Substitutions in a minibinder against RaiA

The target is the ribosome-associated translation inhibitor RaiA from Pseudomonadota.

Target sequence: METPLQISFRNMDPSEAVEANVREKASKLERFFDRITSCRVVIEAPHRHHHKGKLYNVRIDLTVPGKELVVTHSGPGNHAHEDVYVAIRDAFGAAARQLEDHARKIREA

Starting minibinder: DRRRKRRLFFRRLRRIERRARRLKKKKKYYEDDEDEYYDAVDNILDEATDLLFDYGRDLSSDDKREGFDRYDYMQRLLYD

This is the structural model for those sequences.
Amino acid sequence: METPLQISFRNMDPSEAVEANVREKASKLERFFDRITSCRVVIEAPHRHHHKGKLYNVRIDLTVPGKELVVTHSGPGNHAHEDVYVAIRDAFGAAARQLEDHARKIREA
Amino acid sequence: DRRRKRRLFFRRLRRIERRARRLKKKKKYYEDDEDEYYDAVDNILDEATDLLFDYGRDLSSDDKREGFDRYDYMQRLLYD
Repeated sequence: METPLQISFRNMDPSEAVEANVREKASKLERFFDRITSCRVVIEAPHRHHHKGKLYNVRIDLTVPGKELVVTHSGPGNHAHEDVYVAIRDAFGAAARQLEDHARKIREA
Repeated sequence: DRRRKRRLFFRRLRRIERRARRLKKKKKYYEDDEDEYYDAVDNILDEATDLLFDYGRDLSSDDKREGFDRYDYMQRLLYD
């Protein structure tokens, strides 16, 4: 990936497998939208004393020309079996949708 | 060319959608094995997102919008 990518882990140890998954998704996102100038991903494991239970949080900060896009996926309250890889997939899917919405607005303006 | 890629994209998307509908019909047989059902859901949705990303720059804005809408429908179908 030519675009700068930063991956951070909160409330969990870094994982090479998780990092590789994020890098793969980010590379595919760059193919989807070639004007991304930076990408920062923060993965946070659920807190033990949190009333929301076992929810991974994935935040994606994207810089594109003229705008900063922030995507947050805080685990679906309606999914009983979400793991970190599902959270990453869903966050990157939402990011791709937001990027397409942004690109459409530029073309229509 | 882009017309050929558009035809391939929607053909592959239809195949994924058929798999999603078949899996949903079988959901009641997974009552004692929910993890296996959701693993299959994840495989289908992973394939769908990979397809969207692989074709993303080759599709018109309208075709991308339809692709994301059909993905959203599959997600709602499979998670209900």

Binding has not been measured for these designs; every structure and outcome here is a computed prediction.

1. In the presence of the binder substitutions Leu45 to Arg and Arg57 to Asn, predicted binding appears greatly diminished against the starting design, which remains the current lead. Leu45 normally rests against the target's Arg89, while Arg57 lies along target Arg31 and Phe32 and forms a salt bridge with Asp34. The variant cannot be placed reliably. Charge repulsion near Arg89 and loss of the salt bridge are both plausible causes.

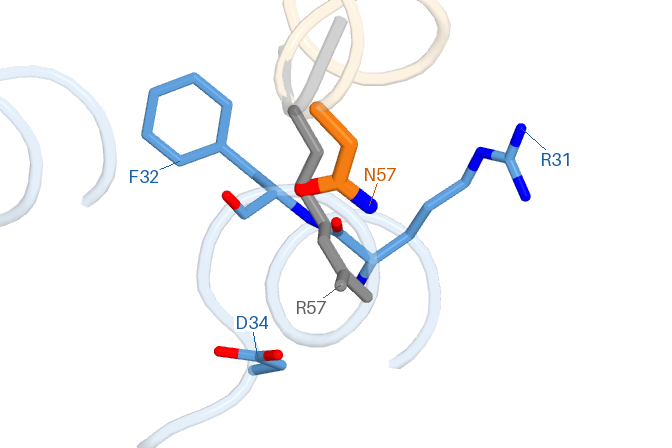
Arg57 to Asn, overlaid on the earlier pose, with the old side chain gray, the new one orange, and target Arg31, Phe32 and Asp34 blue. Dashes in these pictures mark polar contacts in a single prediction; only those that persist from model to model count as bonds in the text.

2. With Lys64 to Ile applied, binding is predicted to be reduced. Lys64, on the binder's third helix, does double duty, touching the target's Phe32 and pairing its charge with Glu100. Isoleucine offers only hydrocarbon, and the variant has no dependable pose, suggesting that the charge pair matters in this design. The current lead keeps its lysine.

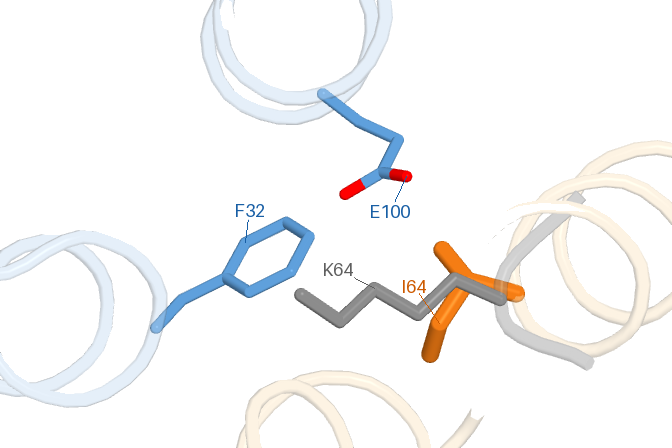
Lys64 to Ile, beside target Phe32 and Glu100.

3. The modelled interaction of the variant with Asp35 to Ser and Asp42 to Leu keeps roughly the strength of the current lead. On the binder's second helix, position 35 gives up a hydrogen bond to target His81, and position 42 trades a salt bridge with target Arg89 for packing against Tyr85. Meanwhile, binder Asp46 pairs with target Lys25 and binder Asp50 settles against target Lys28. Gains and losses may cancel, and neither substitution is kept.

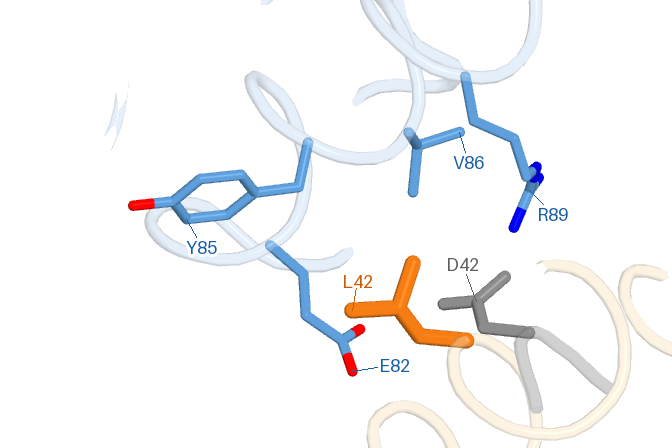
Asp42 to Leu, with target Glu82, Tyr85, Val86 and Arg89.

4. The pair Asp35 to Asn and Asp54 to Trp underperforms the current lead in prediction and is dropped. Asp35 hydrogen-bonds to the target's His81, whereas Asp54 only grazes its Arg31; the variant's own contacts are uncertain. Since losing Asp35 is tolerated in variant 3, suspicion falls on the bulky tryptophan, which replaces an acid beside a basic patch.

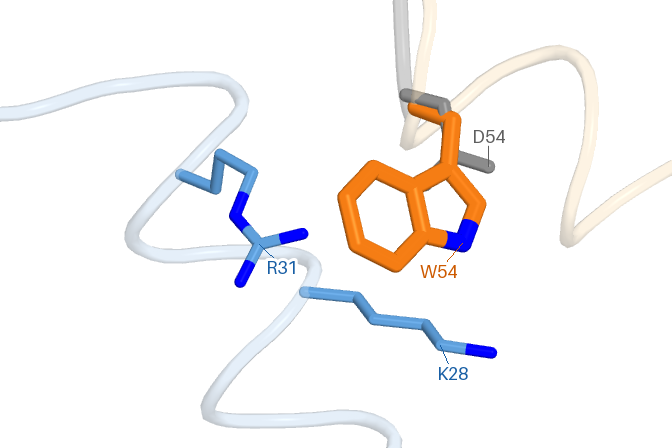
Asp54 to Trp, near target Lys28 and Arg31.

5. From what the model says, combining Phe53 to Gly, Gly56 to Lys and Phe68 to Trp likely diminishes binding sharply. In the current lead, Phe53 sits against target Lys28 and Ala96, Gly56 skims target Phe32, and Phe68 covers target Phe32, Ala96 and Arg97. No convincing complex emerges, and the set is discarded. It may hollow out one part of this patch while crowding another.

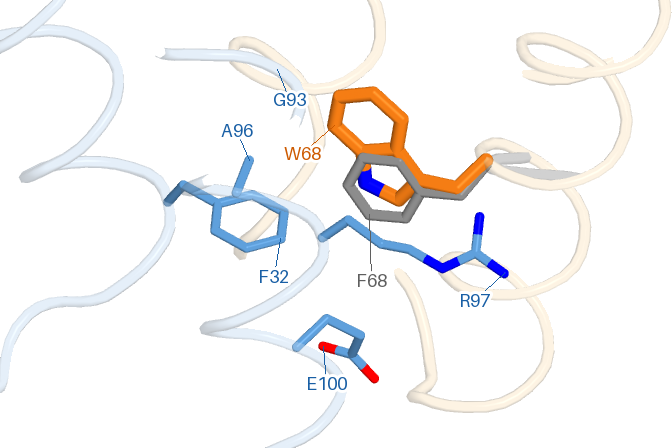
Phe68 to Trp, overlaid on the earlier pose, with target Phe32, Gly93, Ala96, Arg97 and Glu100.

6. In the presence of Glu34 to Lys, predicted binding appears essentially unaffected. The binder's Glu34 leans on target His81, while the lysine finds no lasting partner. Binder Arg57 also loses its salt bridge to the target's Asp34. Neither contact therefore seems essential, but with no clear gain the substitution is left behind.

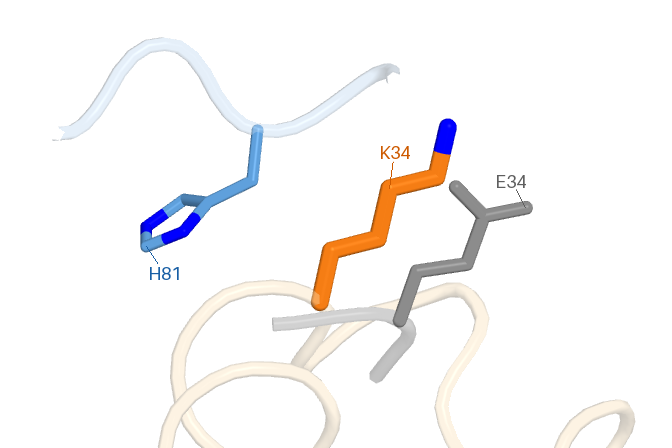
Glu34 to Lys, near target His81.

7. With Phe68 to Glu applied, binding is expected to be greatly reduced. The ring that lies across the target's Phe32, Ala96 and Arg97 becomes a carboxylate, and the binder's placement becomes uncertain. An acid might seem a good partner for Arg97, but burying charge against Phe32 and Ala96 probably costs too much, especially with the ring's packing gone. Phe68 stays.

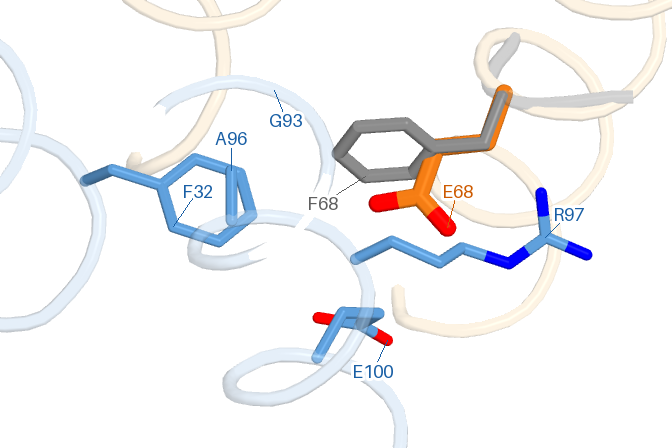
Phe68 to Glu, overlaid on the earlier pose, with target Phe32, Gly93, Ala96, Arg97 and Glu100.

8. The computed interaction of the variant with Tyr38 to Ser and Ser61 to Asp loses strength against the current lead. Tyr38 touches target His81, and Ser61 hydrogen-bonds to target Glu100 and Arg107. Without a trustworthy pose for the variant, the cause is open: serine removes aromatic surface, and aspartate may repel Glu100. Neither is adopted.

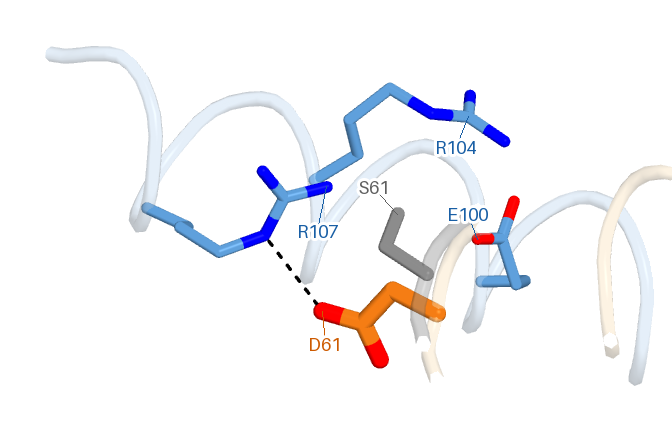
Ser61 to Asp, with target Glu100, Arg104 and Arg107.

9. Taken together, Leu52 to Ile and Phe53 to Gly are predicted to fall far short of the current lead. Leu52 only brushes the target's Phe32, whereas Phe53 presses against its Lys28 and Ala96. The variant finds no clear docking position and is set aside. Glycine, shared with variant 5, is the likelier cause, because it removes the side chain and tends to destabilize a helix.

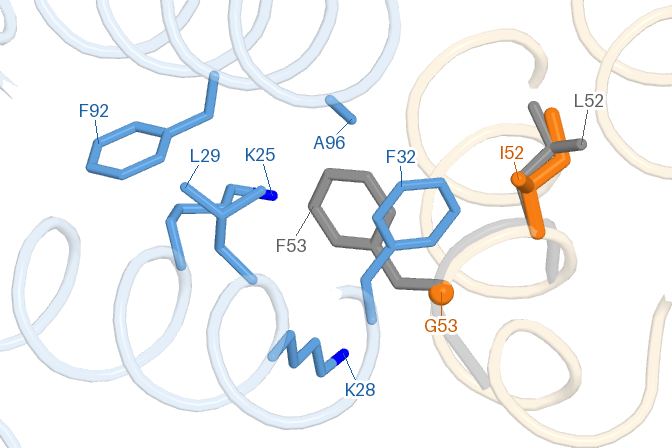
Phe53 to Gly and Leu52 to Ile, overlaid on the earlier pose, with target Lys25, Lys28, Leu29, Phe32, Phe92 and Ala96.

10. According to the model, the set Asp42 to Asn, Asn43 to Pro and Phe53 to Leu likely enhances binding. Leu53 keeps the contact with target Lys28 and exchanges Ala96 for Leu29 and Phe32, suitable company for a branched hydrocarbon. Asn42 gives up the salt bridge to target Arg89 for glancing contacts, and position 43 has no steady partner before or after. Elsewhere, binder Asp50 and Asp54 gain salt bridges to target Lys25 and Lys28 respectively, and binder Tyr38 meets target His79. The second helix may be better seated, though no single substitution can claim the credit. This variant becomes the current lead.

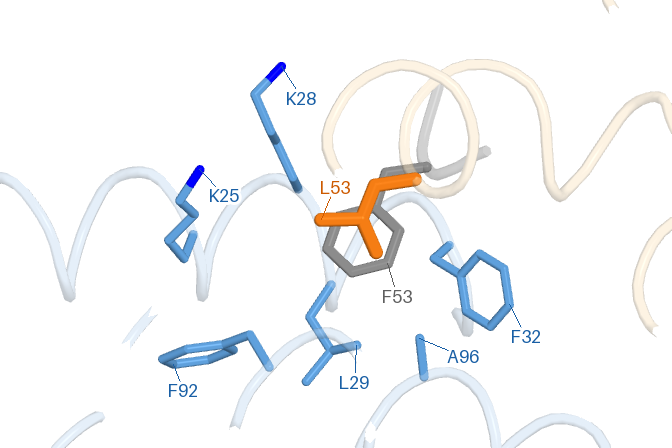
Phe53 to Leu, with target Lys25, Lys28, Leu29, Phe32, Phe92 and Ala96.

11. In the presence of Asp46 to Glu, Asp54 to Ser and Tyr79 to Phe, modelled binding appears diminished. The longer Glu46 pairs with target Lys25 instead of Arg89, and Ser54 loses the salt bridge to target Lys28. Near the binder's end, Phe79 lacks the hydroxyl that bonds to Arg89; it shifts from target Ala80 to Pro76, Asn78 and His79, with a backbone hydrogen bond to Asn78. The new contacts apparently do not repay the lost ones, so the current lead stands.

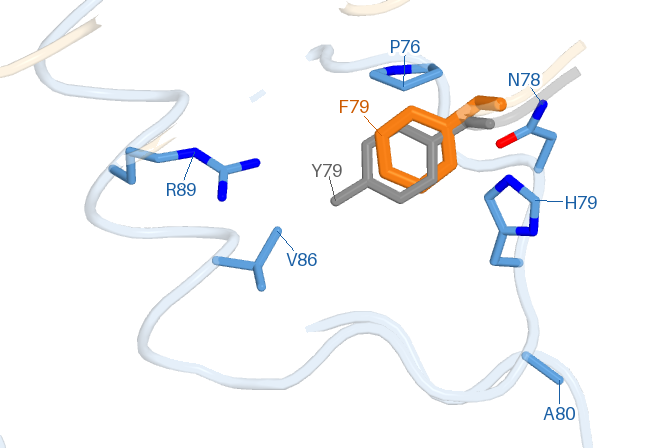
Tyr79 to Phe, with target Pro76, Asn78, His79, Ala80, Val86 and Arg89.

12. With Asp54 to Trp, Phe68 to Tyr and Asp72 to Ser applied, predicted binding is much reduced. The substitutions remove the salt bridges from Asp54 to target Lys28 and from Asp72 to target Arg97. They also add a polar hydroxyl to the ring lying against target Phe32, Ala96 and Arg97. Any of these could contribute, and no reliable pose is available to distinguish them. None is retained.

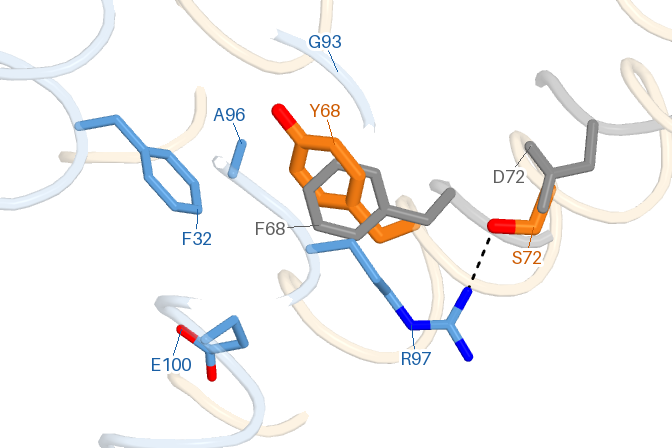
Phe68 to Tyr and Asp72 to Ser, with target Phe32, Gly93, Ala96, Arg97 and Glu100.

13. The modelled interaction of the variant with Tyr38 to Ser, Arg57 to Asp and Ser61 to Phe loses a great deal of strength. In the current lead, Tyr38 contacts target His79, Arg57 lies on target Arg31 and Phe32, and Ser61 hydrogen-bonds to target Glu100 and Arg104. The variant has no settled placement and is dropped. The shorter side chains probably sacrifice packing, while phenylalanine brings bulk to a polar site without replacing the hydroxyl.

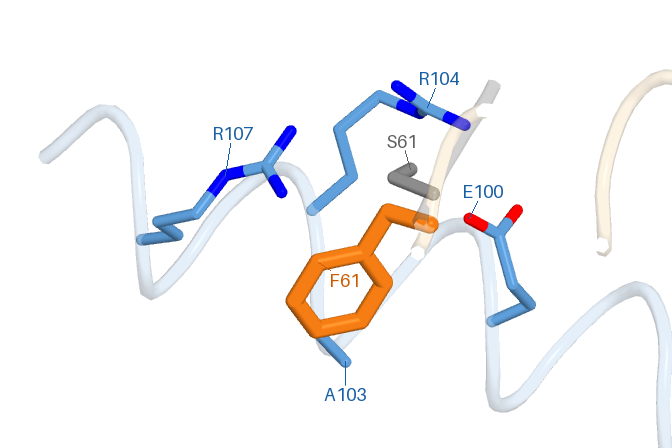
Ser61 to Phe, with target Glu100, Ala103, Arg104 and Arg107.

14. The combination of Tyr38 to Trp and Tyr71 to Asp is predicted to underperform the current lead by a wide margin. Tyr38 rests on the target's His79, and Tyr71 reaches from the third helix to hydrogen-bond with its Arg89 and Asp90. Aspartate is shorter and could repel Asp90, while tryptophan may fit poorly. With the complex unresolved, these remain guesses, and both tyrosines stay.

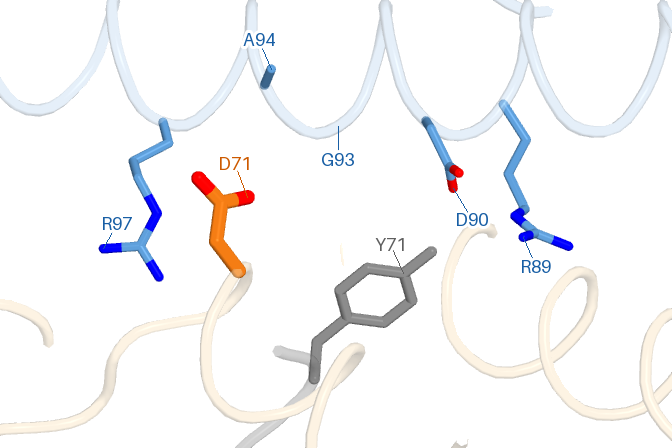
Tyr71 to Asp, overlaid on the earlier pose, with target Arg89, Asp90, Gly93, Ala94 and Arg97.

15. From what the model says, Leu53 to Asn likely diminishes binding severely. Leu53 nestles against target Lys28, Leu29 and Phe32, and no credible pose survives its replacement. Asparagine is similar in size but polar, so this single substitution suggests that the site needs hydrophobic character as well as bulk. The leucine is kept.

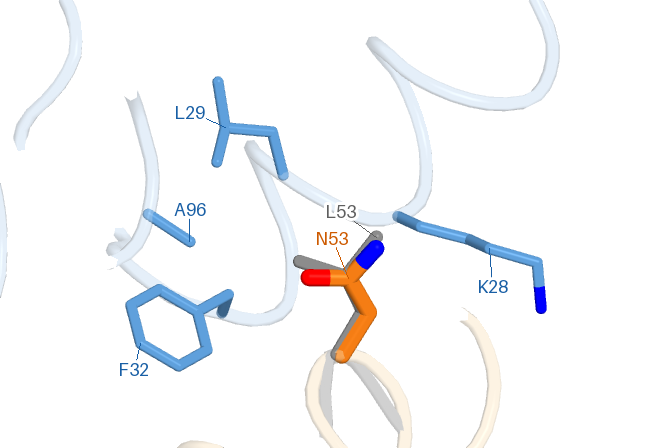
Leu53 to Asn, overlaid on the earlier pose, with target Lys28, Leu29, Phe32 and Ala96.

16. In the presence of Leu45 to Phe, predicted binding appears greatly enhanced. Both side chains lie against the target's Arg89, but an aromatic ring offers a broad face and possible cation–π attraction, which may explain the gain. Binder Asn42 adds a backbone hydrogen bond with Arg89, and binder Asp46 now packs against it too. The improvement comes even though binder Tyr71 and Gln75 lose hydrogen bonds to target Asp90, and binder Asp35 approaches the like charge of target Glu82. This variant becomes the current lead.

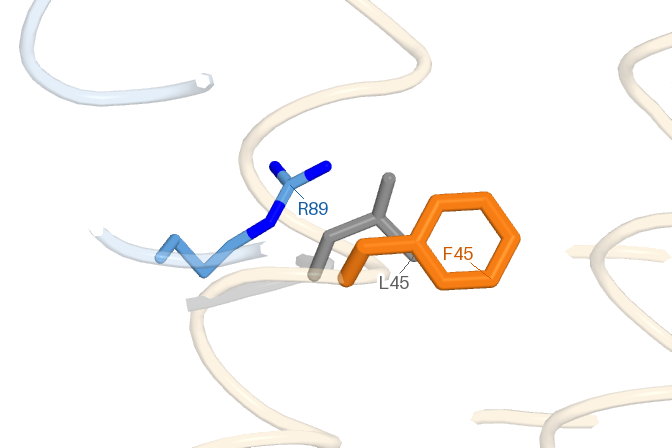
Leu45 to Phe, beside target Arg89.

17. With Leu52 to Ile and Lys64 to Ile applied, binding is predicted to be enhanced. Position 52 still only grazes the target's Phe32, while Ile64 keeps the packing against target Phe32 and Glu100 without the salt bridge. The unfavorable approach of binder Asp35 to target Glu82 disappears, though binder Phe68 loses touch with Phe32 and Glu100. These contacts do not clearly explain the gain. Ile64 alone is unfavorable in variant 2, so its effect may depend on Ile52 or on the substitutions adopted since. Both isoleucines pass into the current lead.

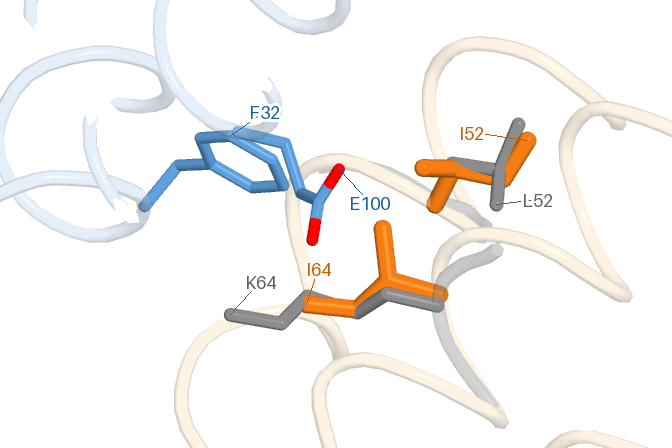
Lys64 to Ile and Leu52 to Ile, with target Phe32 and Glu100.

18. The computed interaction of the variant with Lys26 to Arg and Thr49 to Leu loses strength against the current lead. Position 26, on the binder's first helix, has no lasting target contact in either form. Thr49 touches target Arg89, and the larger leucine reaches Gly93 as well. Binder Arg57 gains packing against target Phe32 and binder Tyr71 a hydrogen bond to Arg89, but binder Asn42 loses its backbone bond with that arginine. Leucine may disturb the fit around Arg89, and the pair is not kept.

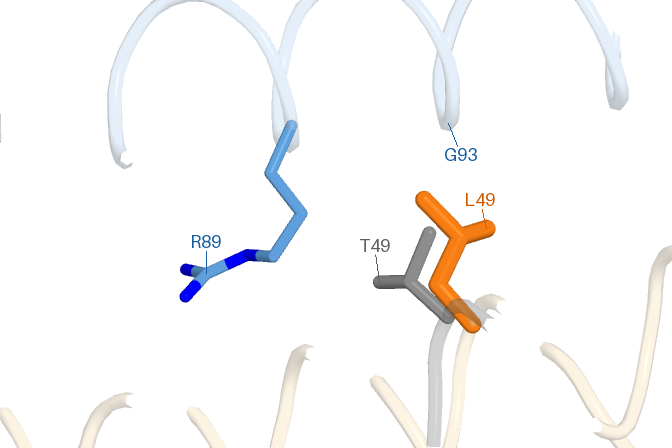
Thr49 to Leu, with target Arg89 and Gly93.

The best design overall is variant 17, which carries Asp42 to Asn, Asn43 to Pro, Leu45 to Phe, Leu52 to Ile, Phe53 to Leu and Lys64 to Ile. Its interface is modelled with confidence, and its predicted binding is far better than that of the starting design.

Final sequence: DRRRKRRLFFRRLRRIERRARRLKKKKKYYEDDEDEYYDAVNPIFDEATDLILDYGRDLSSDDIREGFDRYDYMQRLLYD

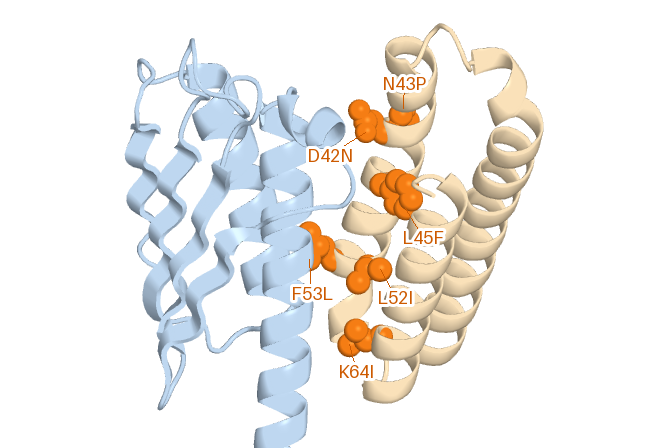
The final complex, with the target pale blue, the binder pale orange and the side chains that differ from the start as orange spheres.

Against RaiA, the predictions favor hydrophobic side chains on the binder's second and third helices, bordered by acids. Single substitutions give the clearest evidence: phenylalanine at 45 against target Arg89, a nonpolar residue such as leucine at 53 against target Lys28 and Phe32, and phenylalanine at 68 against target Ala96 and Arg97. Binder Asp46, Asp50, Asp54 and Asp72 pair with target Arg89, Lys25, Lys28 and Arg97 respectively, though their individual value is untested. Grouped substitutions also support keeping the binder's aromatic Tyr38 and Tyr71, long Arg57, and compact Thr49 and Ser61. Isoleucine at 64 is favored only in the later setting, and binder positions 34 and 35 seem tolerant. The predictions argue against glycine or asparagine at 53, an acid at 68 and, less directly, a positive charge at 45 or removal of the acids at 54 and 72.